Reshaping a minibinder for an Arenibacter NTF2 family protein

The starting design is a 92-residue minibinder that lays four strands and a loop against a largely hydrophobic sheet on its target, a nuclear transport factor 2 family protein from an unclassified Arenibacter. All structures and binding effects here are inferred by computation, not observed.

Target: MKSRVDAFHMADTTLNSDGVVDLLWPEFIMLADGNYIAYDNVREGTKAFMASLESFDSEWKNVRIIPIGNNHAISSFIFTDSLVAKDGTISQSQGPNTFVWEKRDGIWKVIYGDVDHYPME

Starting binder: DAAVDALRRRVAEPPDDALVKLVIVERLGPNRLEIYSGTLPAAEVRAALAESPEALIRRVAARRPPVVYDDDDGDGPDDLYIVAHVRPPPPR

Predicted starting complex, target first:
Amino acid sequence: MKSRVDAFHMADTTLNSDGVVDLLWPEFIMLADGNYIAYDNVREGTKAFMASLESFDSEWKNVRIIPIGNNHAISSFIFTDSLVAKDGTISQSQGPNTFVWEKRDGIWKVIYGDVDHYPME
Amino acid sequence: DAAVDALRRRVAEPPDDALVKLVIVERLGPNRLEIYSGTLPAAEVRAALAESPEALIRRVAARRPPVVYDDDDGDGPDDLYIVAHVRPPPPR
Repeated sequence: MKSRVDAFHMADTTLNSDGVVDLLWPEFIMLADGNYIAYDNVREGTKAFMASLESFDSEWKNVRIIPIGNNHAISSFIFTDSLVAKDGTISQSQGPNTFVWEKRDGIWKVIYGDVDHYPME
Repeated sequence: DAAVDALRRRVAEPPDDALVKLVIVERLGPNRLEIYSGTLPAAEVRAALAESPEALIRRVAARRPPVVYDDDDGDGPDDLYIVAHVRPPPPR
């Protein structure tokens, strides 16, 4: 399970949108800053988002993995993201991230995400 | 209940208006989860927990219905898992 969490982090920081989407089950829903985003929109949004970036640095703090029975798990952490867009814009964001994972036929992928982006000063 | 006790400790010290992000996962069977997400002031979390863990779930559900996965018919152990992140209130 922790290797899949690491794979997600690697896909993010290498701008690998296909790798991110491959970590999601098709019924995945993300609650992002109070708005639900369904799997198809996450797939398209992730592709577009990563295509806009020159670099994506992400630090994950307080990573916890909580097993739920045999086939589910929760991962939680606080991220700090530093982004450089292809147009030269530099931005940072920080917040909590929670994923709920499901194992099917020995394969772990995410079914639910909750992320907030806190204002940074 | 370990999850509830951990939450009580997490929310005991922050100011009343500090915002608490909650993701509550209720396992109702081997393949059935109900997932509640919401943000509440710390005072509201404390008040709900003083009544019951079910009161907390009701407050979160009133703001946003849960997402339900794998509507299986199996009875399994009822488990409750809570992720909480506390932050100061947003600036006004």

Each trial mutates the incumbent, the best binder so far, and is compared with it. Unless marked as the target's, residues belong to the binder.

Q: What do V23Y, R27M and I35W do? Val23 touches target Thr98 and Asp114, Arg27 target Ile68, and Ile35 target Val100 and Tyr112.

A: Predicted affinity falls sharply. Met27 keeps its contact, but Tyr23 spreads onto target Val100 and Tyr112 while Trp35 loses the latter. Two large rings may be crowding one patch.

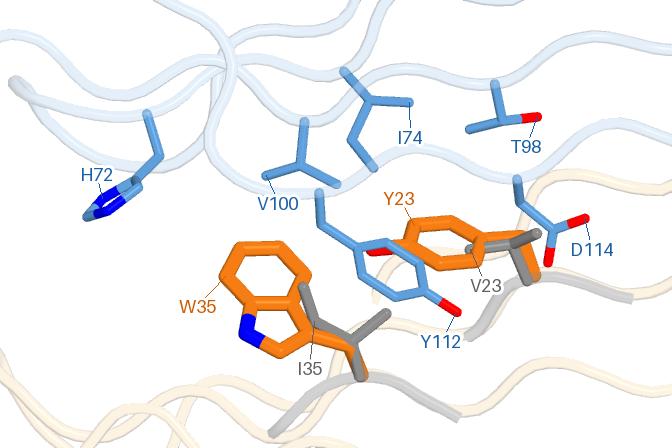
V23Y and I35W near target Thr98, Val100 and Tyr112, with old side chains gray, new ones orange and target residues blue. Here and below, any dashes link polar atoms that lie close in one sampled model; the description keeps to bonds found in a majority of the models.

Q: How about L33Y, R64A and V83W? Leu33 meets target His72 and Val83 target Ser76. Arg64 lies on target Leu31 and Tyr36 and hydrogen-bonds to target Gly34's backbone.

A: They are predicted to weaken binding greatly. Trp83 gains contacts, but Tyr33 takes over target Ile68 from Arg27, and Ala64 retains only target Tyr36. The added bulk may disturb the fit.

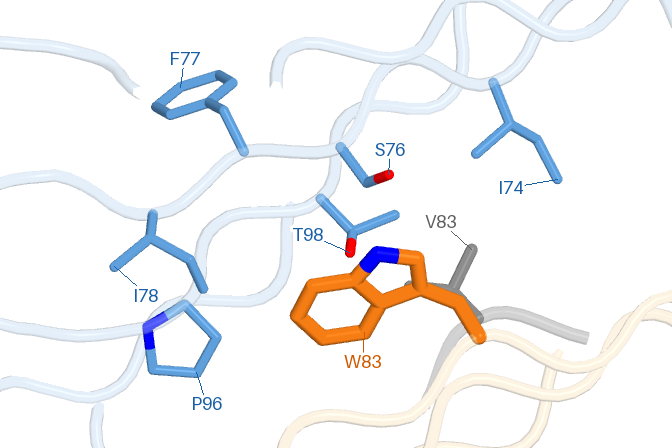
V83W beside target Ser76, Ile78 and Pro96.

Q: And L22G, P65W and R87L? Leu22 grazes target Asp114, Pro65 grazes target Tyr36, and Arg87 rests on target Tyr118.

A: The set is predicted to be very damaging. Leu87 adds target Pro96, but Val67 leaves target Tyr36 and Tyr69 leaves target Tyr112. Introducing glycine into a strand and removing a loop proline could loosen the binder.

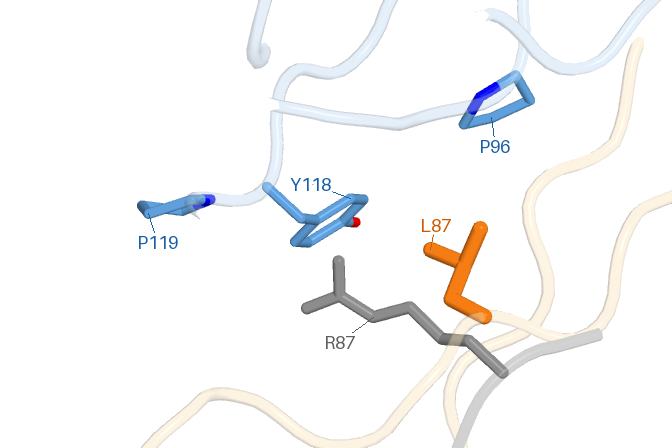
R87L beside target Pro96 and Tyr118.

Q: What follows from Y81L and A84D? Tyr81 covers target Ile66, Ile68 and Ile74, while Ala84 has no stable partner.

A: Predicted affinity drops steeply. Leu81 reaches the same isoleucines and Asp84 stays out of contact, so the contacts offer no explanation. Aspartate, a poor strand former, might strain the fold.

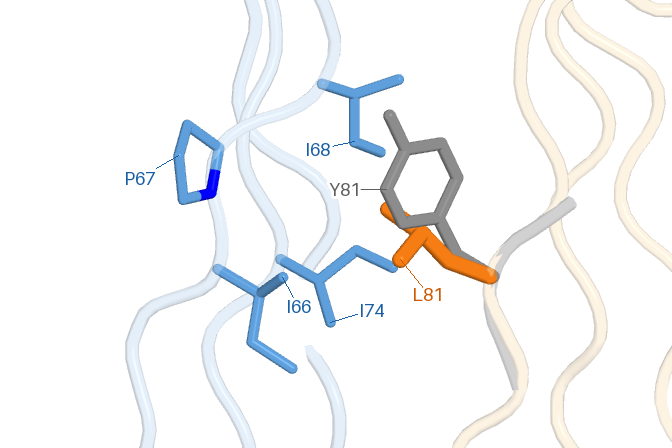
Y81L against target Ile66, Ile68 and Ile74.

Q: What about R10E and R64M? Arg10 sits near the like-charged target Arg64, and the binder's own Arg64 contacts target Leu31, Gly34 and Tyr36.

A: The pair is predicted to be tolerated, and the incumbent stays. Glu10 removes the like-charge pairing but finds no partner. Met64 holds only target Tyr36, so arginine seems dispensable there.

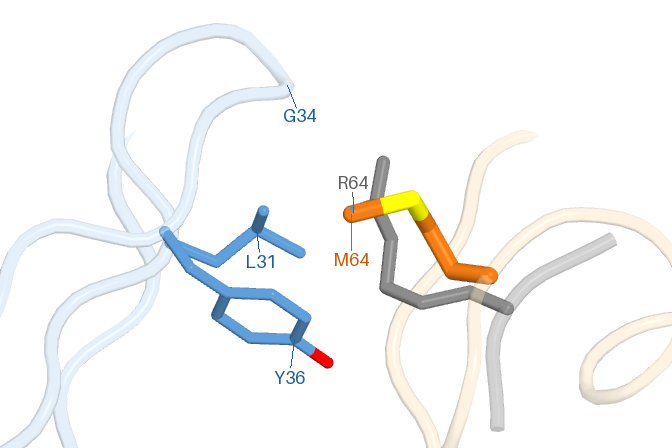
R64M near target Leu31, Gly34 and Tyr36.

Q: How do V25W, L33D and S37D fare? Val25 touches target Ile68 and Ile74, Leu33 touches target His72, and Ser37 hydrogen-bonds to target Tyr112 and Asp114.

A: Predicted affinity plunges, and no reliable pose emerges. Tryptophan may not fit, and Asp37 would plausibly repel target Asp114.

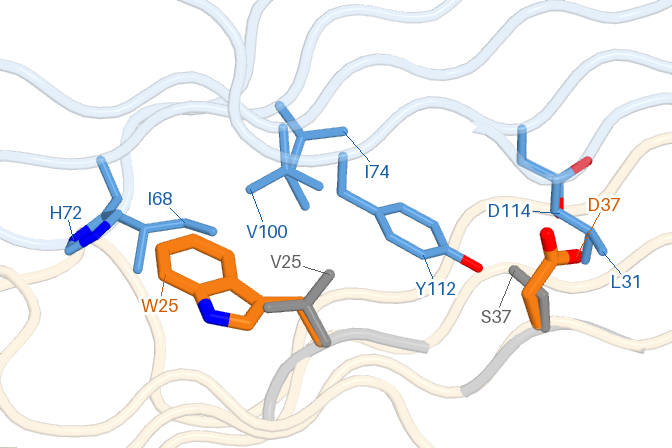
V25W and S37D laid onto the earlier design's pose, near target Ile68, Ile74 and Asp114.

Q: What do R27Q, T39V and V67E change? Arg27 meets target Ile68, Thr39 brushes target Asp116, and Val67 lies on target Tyr36 and Tyr112.

A: Predicted affinity holds level, so none is kept. The new residues retain these partners, perhaps because the carbon stems of glutamine and glutamate provide enough nonpolar surface.

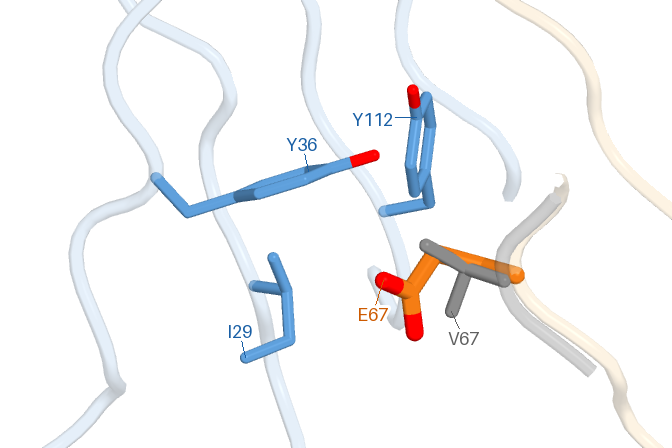
V67E beside target Tyr36 and Tyr112.

Q: What comes of Y69F and H85F? Tyr69 touches target Ile111 and Tyr112, hydrogen-bonding to the former's backbone. His85 touches target Ile78 and Pro96.

A: They are predicted to strengthen binding, and both enter the incumbent. The phenylalanines keep the same neighbors, without the hydrogen bond. Nonpolar rings probably suit these greasy patches, though the credit cannot be divided.

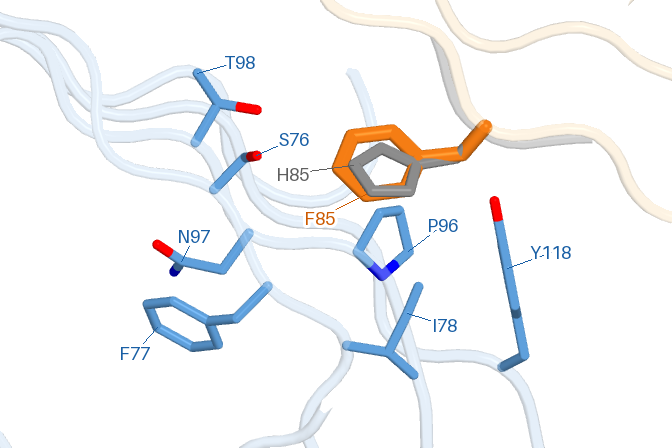
H85F beside target Ile78 and Pro96.

Q: What about E34F and R64N? Glu34 has no lasting contact, while Arg64 meets target Leu31, Gly34 and Tyr36.

A: Predicted binding is about the same, and the incumbent stands. Phe34 finds no partner, and Asn64 still touches target Leu31 and Tyr36. The hydrogen bond to target Gly34 appears optional.

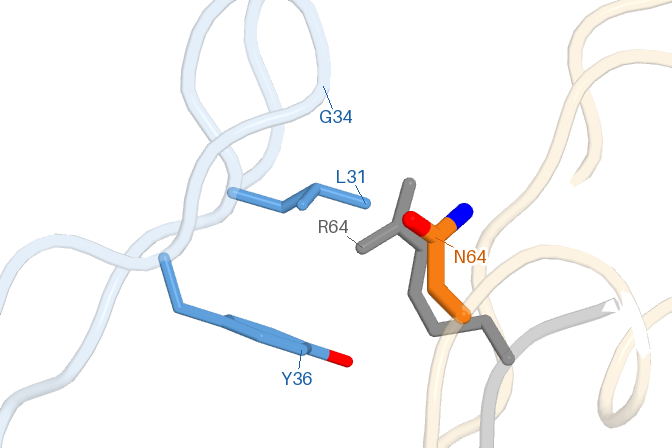
R64N near target Leu31, Gly34 and Tyr36.

Q: And R27K, I35A and F85I? Arg27 contacts target Ile68, Ile35 target Val100 and Tyr112, and Phe85 target Ile78 and Pro96.

A: These are predicted to weaken binding severely. Ile85 keeps its neighbors, but Lys27 only skims target Ile68 and Ala35 loses target Val100. Thinner hydrophobic coverage is a likely cause.

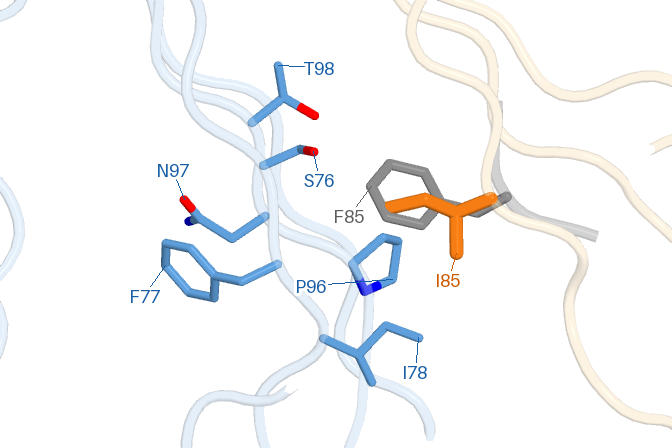
F85I beside target Ile78 and Pro96.

Q: What do D1S, A6E and D78G do? None of the old residues has a stable target contact.

A: The trio is predicted to be advantageous and is carried forward. Glu6, on the first helix, forms a salt bridge with target Arg64, while Ser1 and Gly78 remain uninvolved. The bridge plausibly helps, even as hydrogen bonds from Ser37 to target Tyr112 and Arg64 to target Gly34 disappear.

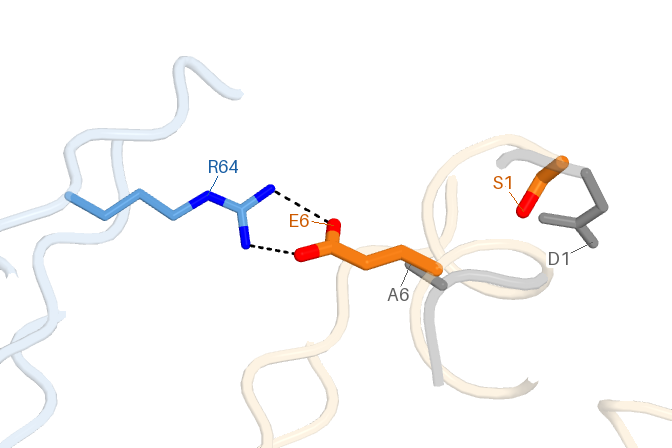
A6E and D1S, shown with target Arg64.

Q: How about R64G, F69Y and F85H? Arg64 rests on target Leu31 and Tyr36, Phe69 on target Ile111 and Tyr112, and Phe85 on target Ile78 and Pro96.

A: Predicted affinity falls. Gly64 loses contact, while the restored rings keep their neighbors and Tyr69 regains its hydrogen bond. Both the missing side chain and the more polar rings may contribute.

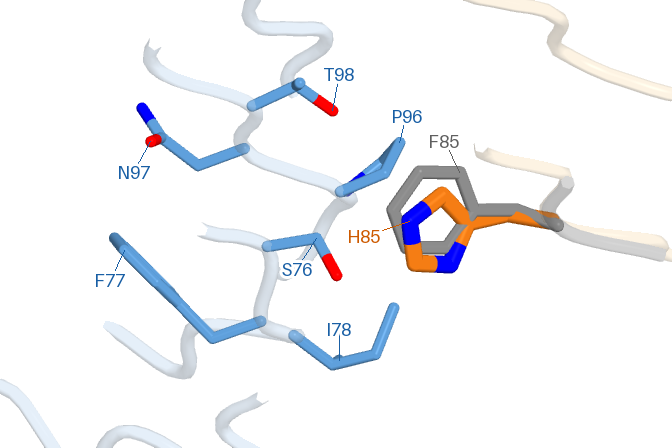
F85H beside target Ile78 and Pro96.

Q: What follows from K21H and V67P? Lys21 forms salt bridges with target Asp114 and Asp116, and Val67 touches target Tyr36 and Tyr112.

A: A large loss of affinity is predicted. His21 hydrogen-bonds to target Asp116 but gives up the salt bridges. Pro67 adds target Ile29, yet proline lacks a backbone NH and may disrupt its strand.

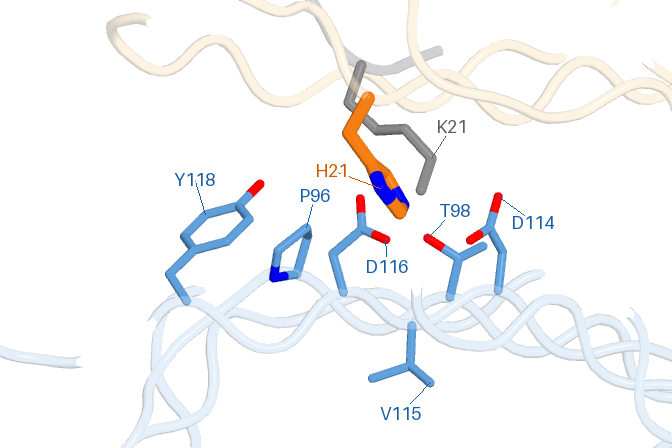
K21H near target Pro96, Asp114 and Asp116.

Q: What about R27E, L33R and R87G? Arg27 meets target Ile68, Leu33 meets target His72, and Arg87 both lies against and hydrogen-bonds to target Tyr118.

A: They are predicted to be highly damaging. Glu27 nearly loses target Ile68, Arg33 shifts onto it, and Gly87 detaches. The interface probably frays at both ends.

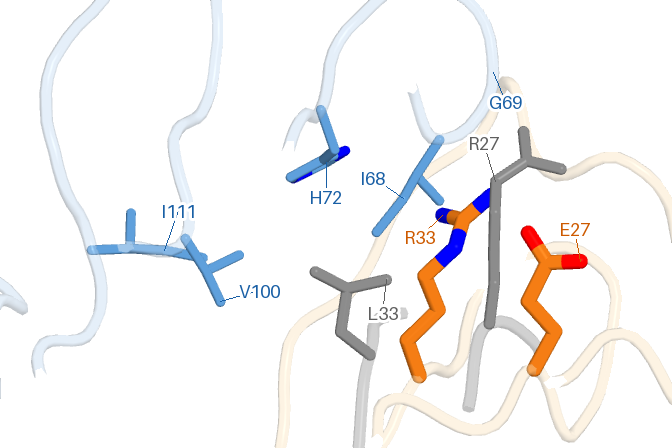
L33R and R27E near target Ile68 and His72.

Q: How do R64H and D71N fare? Arg64 touches target Leu31 and Tyr36, and Asp71 sits near the like-charged target Glu102.

A: Predicted affinity is essentially unchanged, and neither is adopted. His64 keeps both partners and adds target Gly34. Asn71 removes the like-charge pairing, which was perhaps minor.

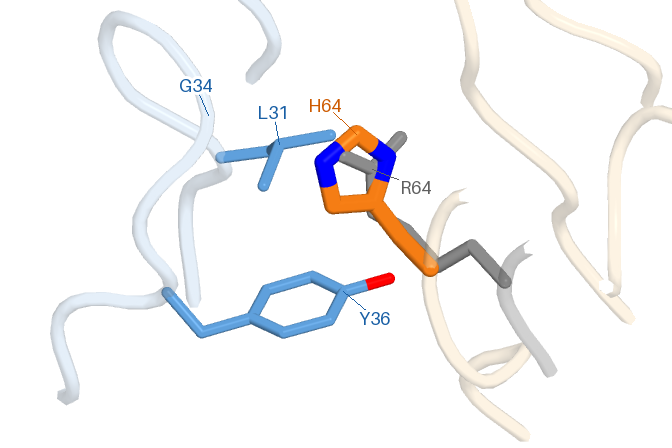
R64H near target Leu31, Gly34 and Tyr36.

Q: And E6D, Y81I and F85I? Glu6 pairs with target Arg64, Tyr81 covers target Ile66, Ile68 and Ile74, and Phe85 meets target Ile78 and Pro96.

A: Predicted affinity falls a long way. Asp6 keeps the bridge and Ile85 its neighbors, but Ile81 and Val25 both lose target Ile74. Broad rings may cover this surface better than branched chains.

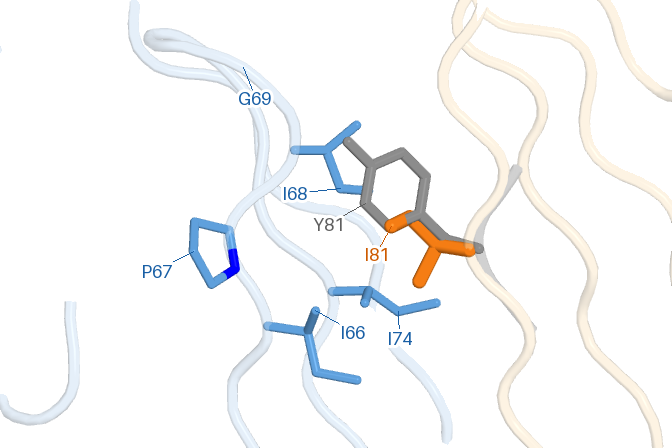
Y81I against target Ile66, Ile68 and Ile74.

Q: What do V23T, S37V and R64S do? Val23 touches target Thr98 and Asp114, Ser37 hydrogen-bonds to that aspartate, and Arg64 touches target Leu31 and Tyr36.

A: They are predicted to weaken binding. Thr23 now supplies the hydrogen bond, Val37 sits against target Leu31 and Asp114, and Ser64 only grazes target Tyr36. A nonpolar group beside the aspartate or lost loop contact could be responsible.

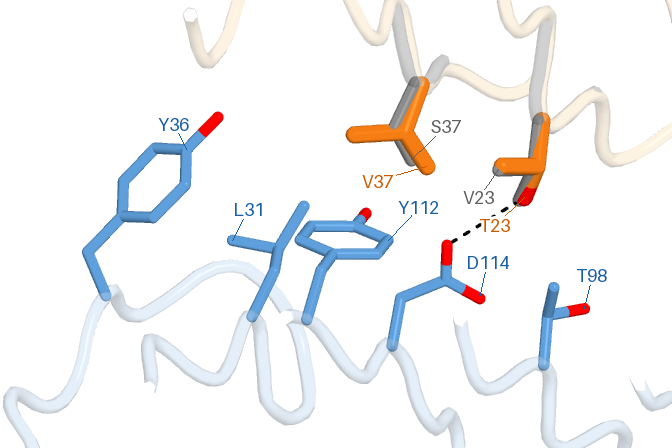
V23T and S37V near target Leu31, Thr98 and Asp114.

Q: What comes of R27Q, R64G and F85H? Arg27 contacts target Ile68, Arg64 target Leu31 and Tyr36, and Phe85 target Ile78 and Pro96.

A: Predicted affinity declines. Gln27 and His85 keep their partners, but Gly64 has none. R27Q appeared in a tolerated set, so suspicion falls on the other two, which have also lost together before.

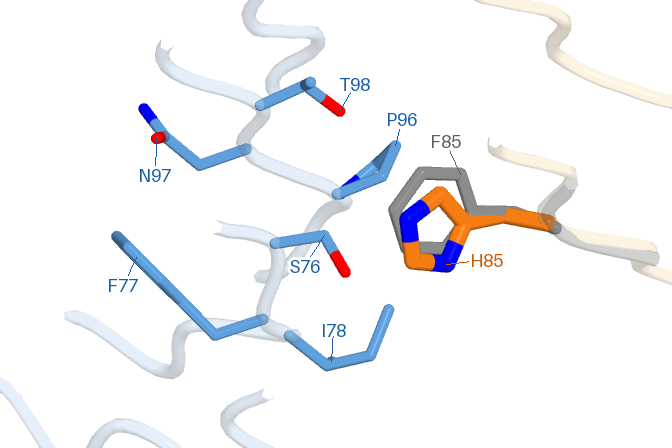
F85H near target Ser76, Ile78 and Pro96.

Q: What about E6A, K21H and G78D? Glu6 forms a salt bridge with target Arg64, Lys21 bridges target Asp114 and Asp116, and Gly78 has no partner.

A: The set is predicted to be damaging. Ala6 and Asp78 make no stable contact, while His21 touches target Pro96 and hydrogen-bonds to target Asp114. Losing the salt bridges is a likely reason.

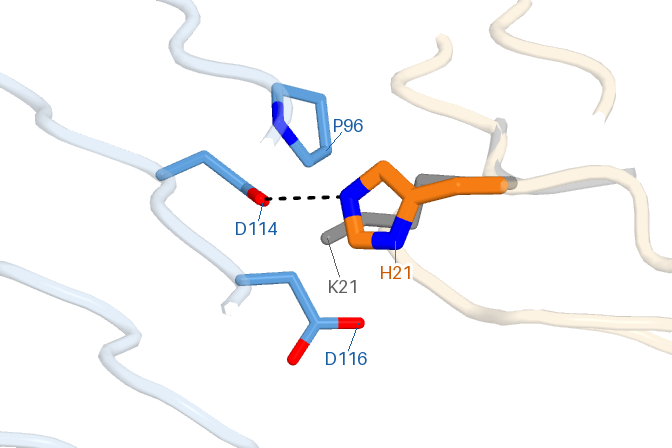
K21H beside target Pro96, Asp114 and Asp116.

The overall best design carries D1S, A6E, Y69F, D78G and H85F. Its modelled interface is confident, and it is predicted to bind far better than the start.

Final binder: SAAVDELRRRVAEPPDDALVKLVIVERLGPNRLEIYSGTLPAAEVRAALAESPEALIRRVAARRPPVVFDDDDGDGPGDLYIVAFVRPPPPR

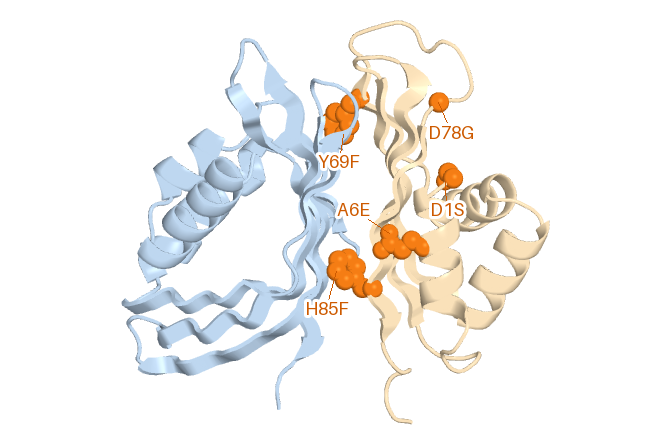
The final complex, with the target pale blue, the binder pale orange and side chains that differ from the start as orange spheres.

Because mutations came in groups, lessons about single positions are inferences. The predictions favor broad hydrophobic coverage: phenylalanine at 69 for target Ile111 and Tyr112, phenylalanine at 85 for target Ile78 and Pro96, and tyrosine at 81 for target Ile66, Ile68 and Ile74. Between them, they favor moderate aliphatic side chains at 23, 25, 33, 35 and 83.

Around that core, the preferred designs have Lys21 facing target Asp114 and Asp116, a small polar Ser37 beside target Asp114, Glu6 opposite target Arg64, and Arg87 on target Tyr118. Binder position 64 accepts varied side chains that reach target Tyr36, but every set with glycine, alanine or serine there fared worse. The predictions also argue against adding bulky rings at the aliphatic positions, shrinking Ile35, placing an acid beside target Asp114, and putting glycine or proline into the contacting strands.